The binder covered a patch of an HTH merR-type domain-containing protein from Acidobacteriota, made up of a helix bearing glutamine, phenylalanine and arginines, and neighbouring strands that offered a tyrosine and more arginines. All structures and effects on binding described here were inferred by computation, and none was observed in an experiment.

The target sequence was: MQIGQLAKETGVSVQTVRFYERQKLLPEPSRKDSGYRIYGPEHVKRLQFVLQSKGLGFSLAEIREILQMRECGHCPCDDVVGFAEKHLKEVQRHIAELTRFEDQLTRALRQWRRKGDRNVSADAICVLIERTMETGKAKIGRKTNVGR

The starting design, a 93-residue minibinder, was: SVENMSPKAKVVLDDAADELMKAAIEIFESAKKKGKSLSVPIAESRVKGEEILERAREENKKSLSKKDLKLLPEAFAKQFKETIKILTPVWNQ

Backbone model:
């Protein structure tokens, strides 16, 4: 099949197919005498695997490692489990961090609503935030990191 | 559009778009390794893309129709935009 048909069958753009080919995640296609690139069932299967693995949160480097193990005759199942466990631990850590941040905001809002009157200093940027820092009720120095 | 291009012109576009993807990946990787801003590899890829397109048009000007030669830049520009769209999220990794 030609690149356009492979892209349609797998639900991606033609340039996405070329990207994965150049990333060594797809084998190079053969060519017809006309110059057209020819893709076979092995390309469909491998591209579907790459897309499924991306959907589960695996990096391109992890996917390449899995494919390399398979090419060397090794079963990649234990490594796939290991990658998934690593990602699960990272997600769990982020949930814990977000939960602690939720608690901090909940406590601050409860205090601010109880003291949310018109006692505003002319020099204050925000009285509520500044008073929280003065009383030491906020958890100082915590970093919230929701990045990858 | 690509649908209106001859089979010969589609092969020329396919090869040019593949060469663009290969070059752009290398340009993006090099720029990231050197700590450049994203605008740098985008600009370098555009210059490289223009060179690829000009070479493809010149090498095929006698074998392609005037219609195909007119359509090729527009079709290639779509491939360039898609290439940047794919590489931008990869850059942020």
């Amino acid at each position: 099949m030609q690149i356009g048909q492979l892209a349609k069958e797998t639900g991606v753009s033609v340039q996405t197919v070329r990207f994965y080919e150049r990333q060594k995640l797809l084998p190079e296609p053969s060519r017809k005498d006309s110059g057209y690139r020819i893709y076979g069932p092995e390309h469909v299967k491998r591209l579907q695997f790459v897309l499924q693995s991306k959907g589960l949160g695996f990096s391109l480097a992890e996917i390449r490692e899995i494919l390399q193990m398979r090419e060397c005759g090794h079963c990649p199942c234990d490594d796939v489990v290991g990658f998934a466990e690593k990602h699960l631990k990272e997600v769990q850590r982020h949930i814990a961090e977000l939960t602690r941040f939720e608690d901090q905001l909940t406590r601050a809002l409860r205090q601010w609503r109880r003291k949310g009157d018109r006692n505003v200093s002319a020099d204050a940027i925000c009285v509520l935030i500044e008073r929280t820092m003065e009383t030491g009720k906020a958890k100082i120095g915590r970093k919230t990191n929701v990045g990858r | 559009s690509v649908e209106n291009m001859s089979p010969k012109a589609k092969v020329v576009l396919d090869d040019a778009a593949d060469e663009l993807m290969k070059a752009a990946i290398e340009i993006f990787e090099s720029a990231k390794k050197k700590g450049k801003s994203l605008s740098v590899p985008i600009a370098e890829s555009r210059v490289k893309g223009e060179e690829i397109l000009e070479r493809a048009r010149e090498e095929n000007k006698k074998s392609l129709s005037k219609k195909d030669l007119k359509l090729l830049p527009e079709a290639f520009a779509k491939q360039f935009k898609e290439t940047i769209k794919i590489l931008t999220p990869v850059w942020n990794q």

The binder's first helix ran from target Y36, past R31, R37, R18 and R22, to F19. Its third helix lay against target S13, Q15, T16 and F19. Each step introduced mutations into the template, meaning the best design up to that point, and was compared with it. All mutations were in the binder.

The first step combined D15I, L87N and V90A. Binder D15 had formed salt bridges with target R31 and R37, while L87 and V90 had rested on target F19. Computed binding went down sharply, and the starting design remained the template. The variant had no reliable placement on the target. Removing a charge partner while stripping hydrocarbon from around an aromatic ring could have harmed both regions.

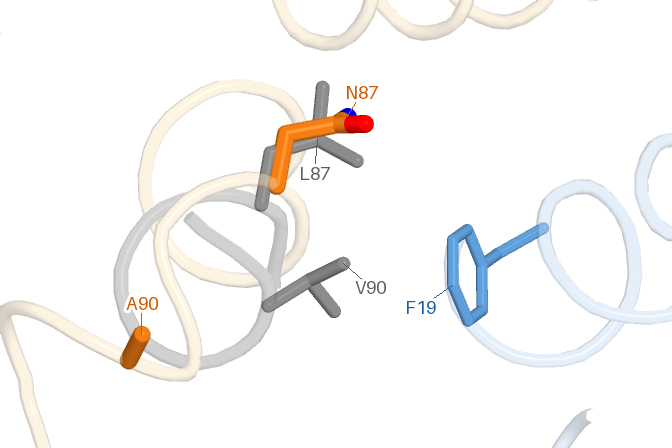
V90A and L87N near target F19, with the variant laid onto the earlier pose, old side chains in gray, new ones in orange and target residues in blue. The close-ups each come from a single predicted structure, whose polar contacts are dashed; a bond that most other predictions lack is treated as absent in the text.

Next came D18L and Q79D. Binder D18 had paired with target R22 and R37, and Q79 had touched target Q15 and hydrogen-bonded to R18. The pair was predicted to strengthen binding and entered the template. L18 lay against target R18, R22 and R37, while D79 kept the Q15 contact and made a salt bridge with R18. Arginine has a hydrocarbon stem as well as a charged tip, so leucine and aspartate could each suit part of it. The gain came although binder D15 lost its bridge to target R37 and A17 its backbone hydrogen bond to target Q15.

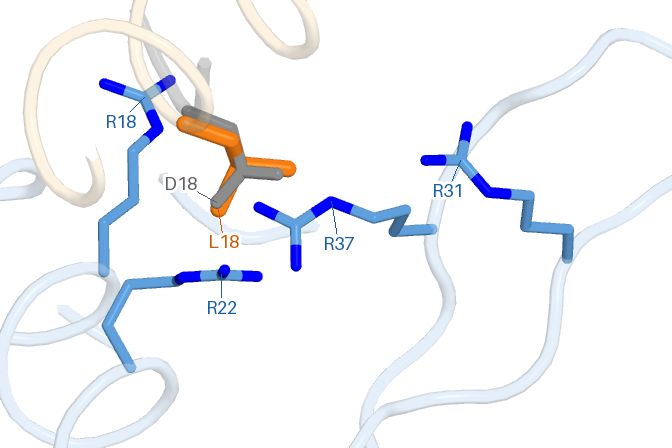
D18L among target R18, R22, R31 and R37.

L18D and D79Q then restored the original residues, accompanied by K67E. Binder L18 had lain among the target arginines and D79 had paired with target R18, whereas K67 had no lasting contact. Predicted affinity fell, and the template was kept. The original contacts returned, and E67 stayed clear of the target. This supported the leucine and aspartate as a pair, without separating their contributions.

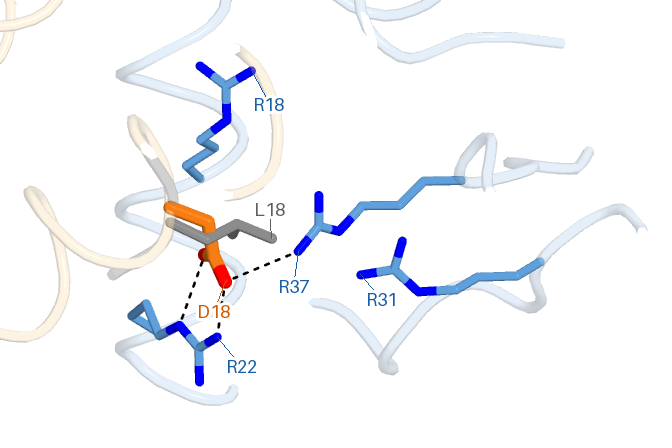
L18D beside target R18, R22, R31 and R37.

The fourth step paired D79P with T83A. Both old residues had touched target Q15, T83 through a hydrogen bond, and D79 had also bridged to target R18. The variant scored far below the template and was dropped. No credible complex emerged. Neither new side chain could supply those polar interactions, and proline may also have distorted the third helix.

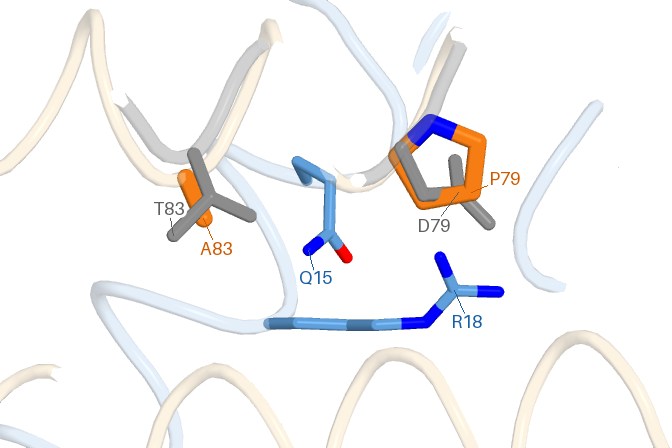
D79P and T83A near target Q15 and R18, with the variant laid onto the earlier pose.

P7Y, L18E and I25S were spread along the first helix, where P7 had met target Y36, L18 the arginine cluster and I25 target F19. Together they were predicted to diminish binding greatly and were discarded. The binder's position became uncertain. Glutamate might have seemed a natural partner for arginines, but any benefit was perhaps outweighed by lost nonpolar packing at positions 18 and 25.

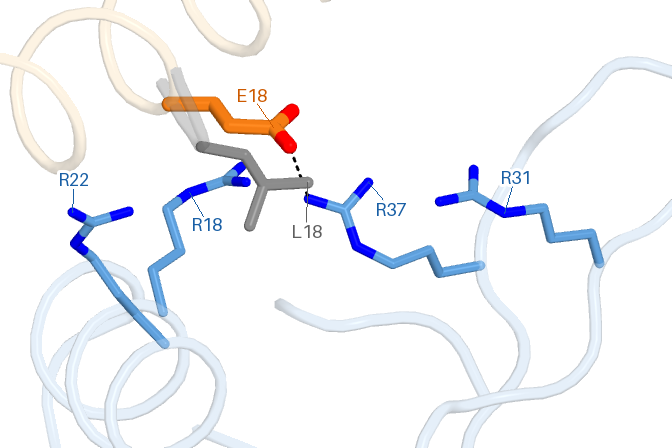
L18E with target R18, R22, R31 and R37.

P7A, M21F and E82D followed. Binder P7 had touched target Y36, M21 had nestled against target Q15, F19 and R22, and E82 had contacted target Q15 and hydrogen-bonded to S13. Predicted affinity fell steeply, leaving the template unchanged. No dependable pose was found. A rigid ring may have fitted poorly where flexible methionine had been, and the shorter aspartate may not have reached target S13.

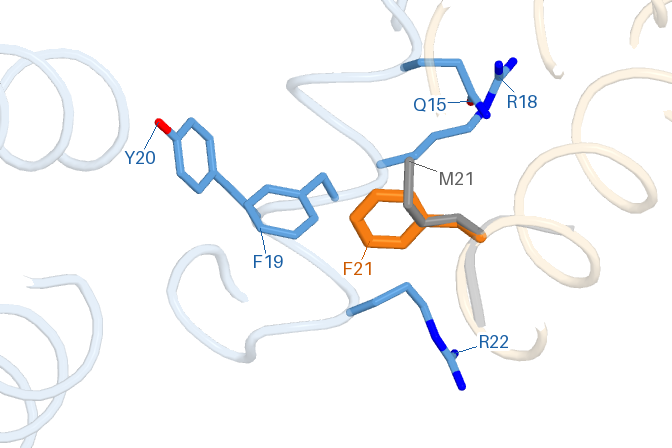
M21F among target Q15, R18, F19, Y20 and R22, with the variant laid onto the earlier pose.

The seventh step introduced E3S, K10E and A17S. Binder E3 had no persistent target contact, K10 had leaned on target Y36, and A17 on target R18. Computed binding went up, and all three were carried forward. E10 kept the packing against target Y36 and added a hydrogen bond to it, S17 still touched target R18, and S3 remained off the interface. The new bond was a plausible cause, as was exchanging a positive charge for a negative one near an arginine-rich surface, though K10E was never tested alone.

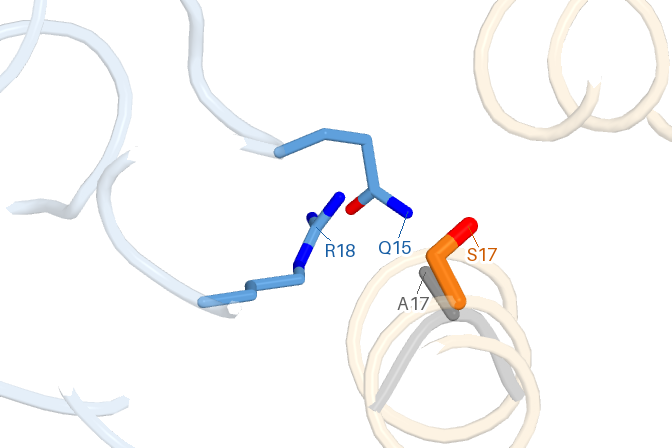
A17S beside target Q15 and R18.

E10R, L87H and Q93N were tried next. Binder E10 had hydrogen-bonded to target Y36, L87 had covered target F19, and Q93 had only grazed target K54. This set was predicted to weaken binding severely and was not retained. The complex could not be modelled with confidence. Arginine may have disrupted the tyrosine contact, and polar histidine was probably a poorer neighbour for phenylalanine than leucine.

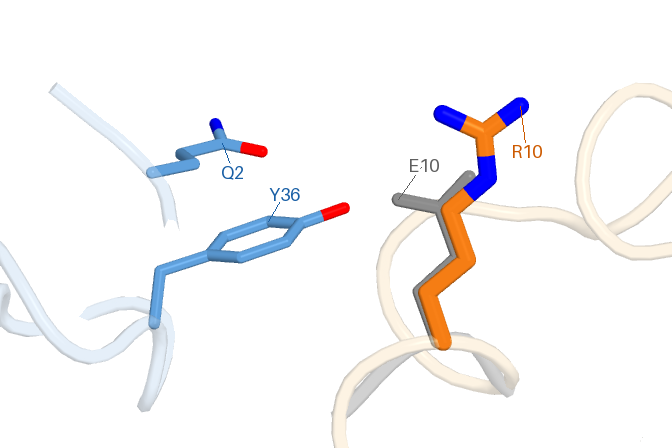
E10R near target Q2 and Y36, with the variant laid onto the earlier pose.

L18Q, M21F and I86M altered the centre of the interface. Binder L18 had lain on the arginines, M21 on target Q15, R18 and F19, and I86 on target Q15, T16 and F19. The result scored well below the template, which stayed in place. The binder adopted a different pose: Q18 touched target R22 and hydrogen-bonded to Q23, F21 met target F19 and Q23, and M86 met target F19 and Y20. All three had left target Q15 and R18 uncovered by their side chains, suggesting that the original fit depended on shape as well as hydrophobicity.

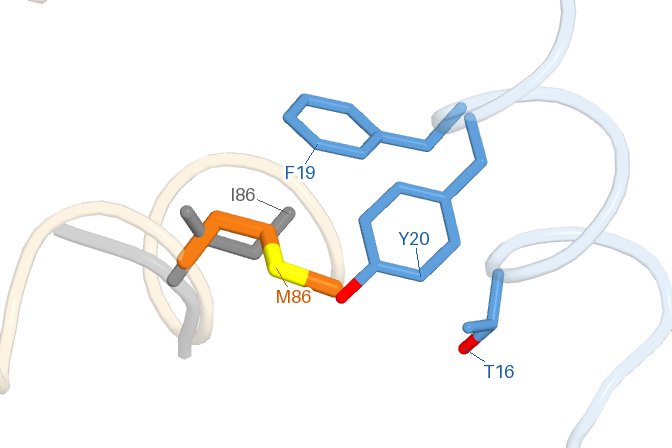
I86M with target T16, F19 and Y20, with the old binder laid onto the new pose.

The tenth step made S30D, E54R and A75Q, at positions with no sustained contact with the target. Computed binding was about the same, and the template was not replaced. The new side chains also stayed off the target, which probably explained the tolerance, although binder M21 picked up a contact with target R22.

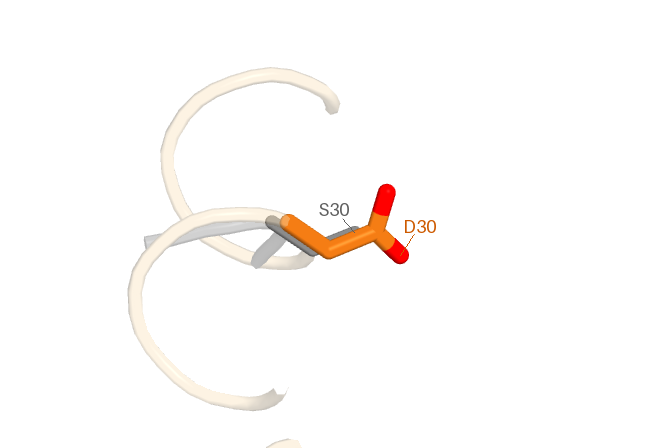
S30D, with no target residue close enough to be drawn.

E54R appeared again, now with L87M and P89K. Of the old residues, only L87 had steadily touched the target, at F19. Predicted affinity rose, and this variant became the template. M87 still lay on target F19, binder I25 gained a contact with target R22, and R54 and K89 remained away from the interface. Methionine may have moulded itself better to the ring, or removing proline may have steadied the third helix. The contacts did not settle the cause.

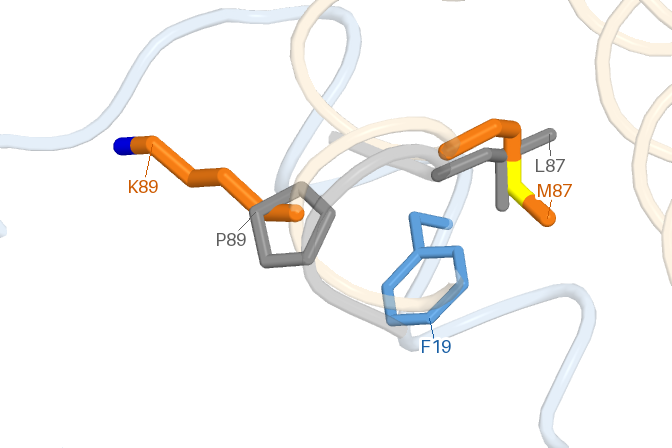
L87M and P89K, shown with target F19.

S17T and D79Y both changed neighbours of target R18, which S17 had touched and D79 had held in a salt bridge. Computed binding went down a long way, and neither mutation was kept. The variant lacked a trustworthy pose. Tyrosine removed the complementary charge and added bulk, while branched threonine may have crowded a site that had accepted alanine and serine.

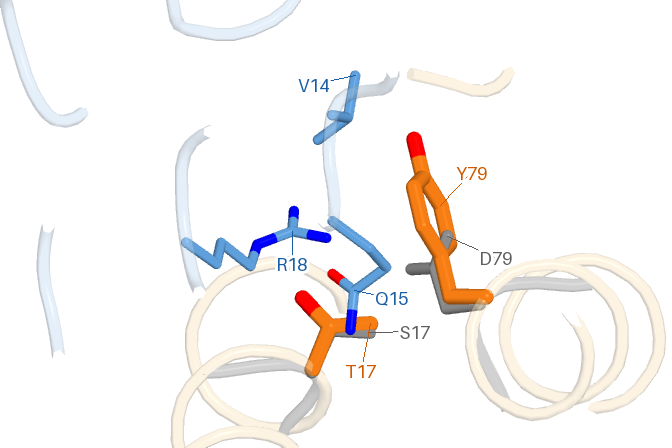
D79Y and S17T near target V14, Q15 and R18, with the variant laid onto the earlier pose.

Then came E10A, I25F and D79F. Binder E10 had bonded to target Y36, I25 had rested on target F19 and R22, and D79 had paired with target R18. The combination was predicted to weaken binding markedly and was set aside. With no convincing arrangement to inspect, the likely explanation was that added aromatic bulk could not replace the missing polar interactions.

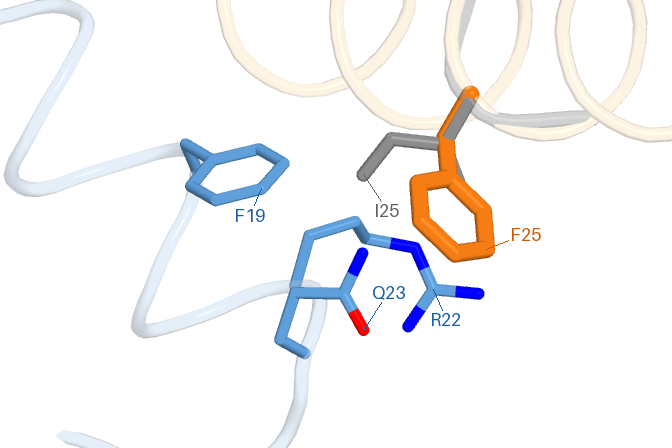
I25F near target F19, R22 and Q23, with the variant laid onto the earlier pose.

E10N and M87Q replaced a hydrogen-bonding partner of target Y36 and a packing partner of target F19, respectively. The template held, as this variant scored far below it. Its placement was unresolved. Asparagine was shorter than glutamate and uncharged, and glutamine, though similar in length to methionine, would have brought a polar amide up to the phenylalanine ring.

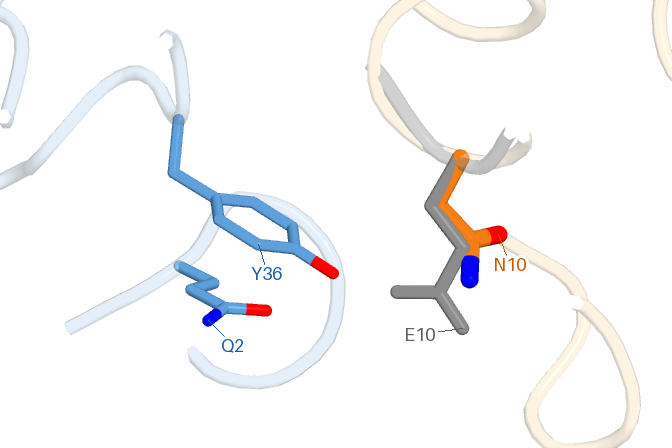
E10N near target Q2 and Y36, with the variant laid onto the earlier pose.

Another step joined D15W, I86M and M87Q. Binder D15 had bridged to target R31, I86 had contacted target Q15, T16 and F19, and M87 had adjoined that same F19. Predicted affinity fell heavily, so the mutations were left behind. No well-defined complex resulted. The lost salt bridge and the altered cover over target F19 were both plausible causes.

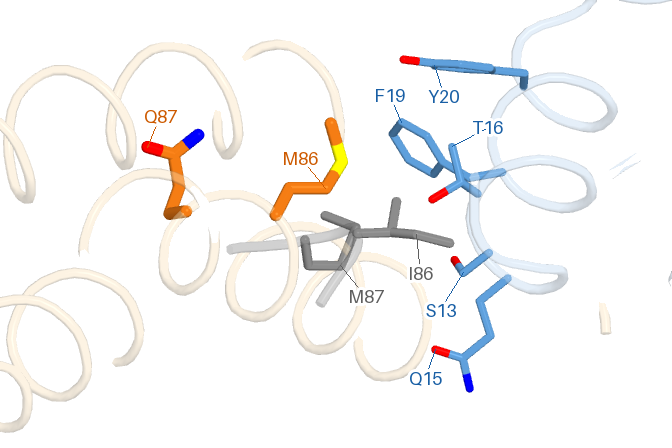
I86M and M87Q with target S13, Q15, T16, F19 and Y20.

S17D and D79I moved an acidic group between two neighbours of target R18, removing the D79 salt bridge and replacing the small serine that had touched the arginine. The exchange was predicted to diminish binding substantially, and the template stood. The modelling gave no secure pose. An aspartate at position 17 apparently could not stand in for the one at 79, although either mutation might also have fitted badly.

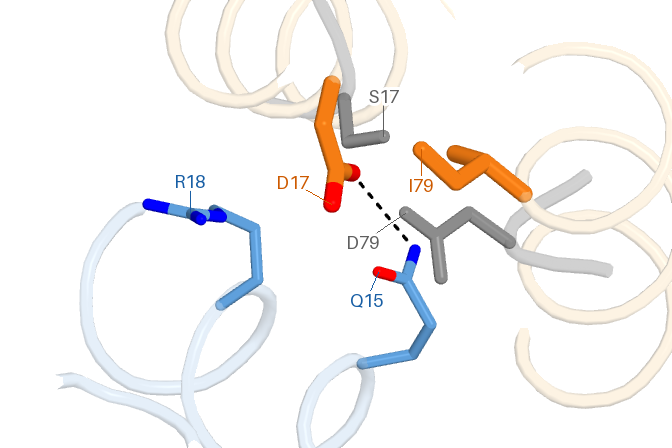
S17D and D79I beside target Q15 and R18.

The best design overall was the template from the eleventh step, carrying E3S, K10E, A17S, D18L, E54R, Q79D, L87M and P89K. It scored far above the starting design, and its interface was predicted with confidence.

Its sequence was: SVSNMSPKAEVVLDDASLELMKAAIEIFESAKKKGKSLSVPIAESRVKGEEILRRAREENKKSLSKKDLKLLPEAFAKDFKETIKIMTKVWNQ

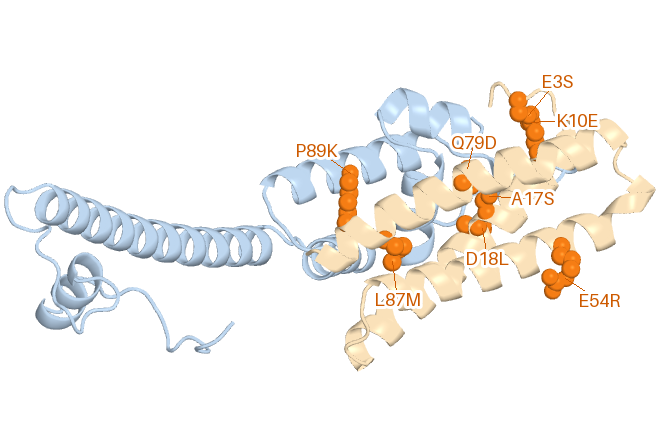
The whole final complex, with the target in pale blue, the binder in pale orange and side chains that differ from the start as orange spheres.

The predictions favored a nonpolar cover over target F19, supplied by binder M21, I25, I86, M87 and V90. Around the target arginines they favored well-placed acids, with D14 facing R18 and R37, D15 facing R31 and D79 facing R18, alongside leucine at position 18 and a small residue at 17. Binder E10 hydrogen-bonded to target Y36, with P7 and V11 packed alongside, while E82 and T83 provided hydrogen bonds to target S13 and Q15.

Because mutations always came in groups, the cautions applied to combinations. The predictions disfavored those that put polar residues against target F19, aromatic rings at binder positions 21 or 25, or nonpolar or aromatic residues at 15 or 79, and those that gave up E10. Above all, they favored flexible or branched hydrophobic side chains around the phenylalanine, bordered by acids within reach of the arginine tips.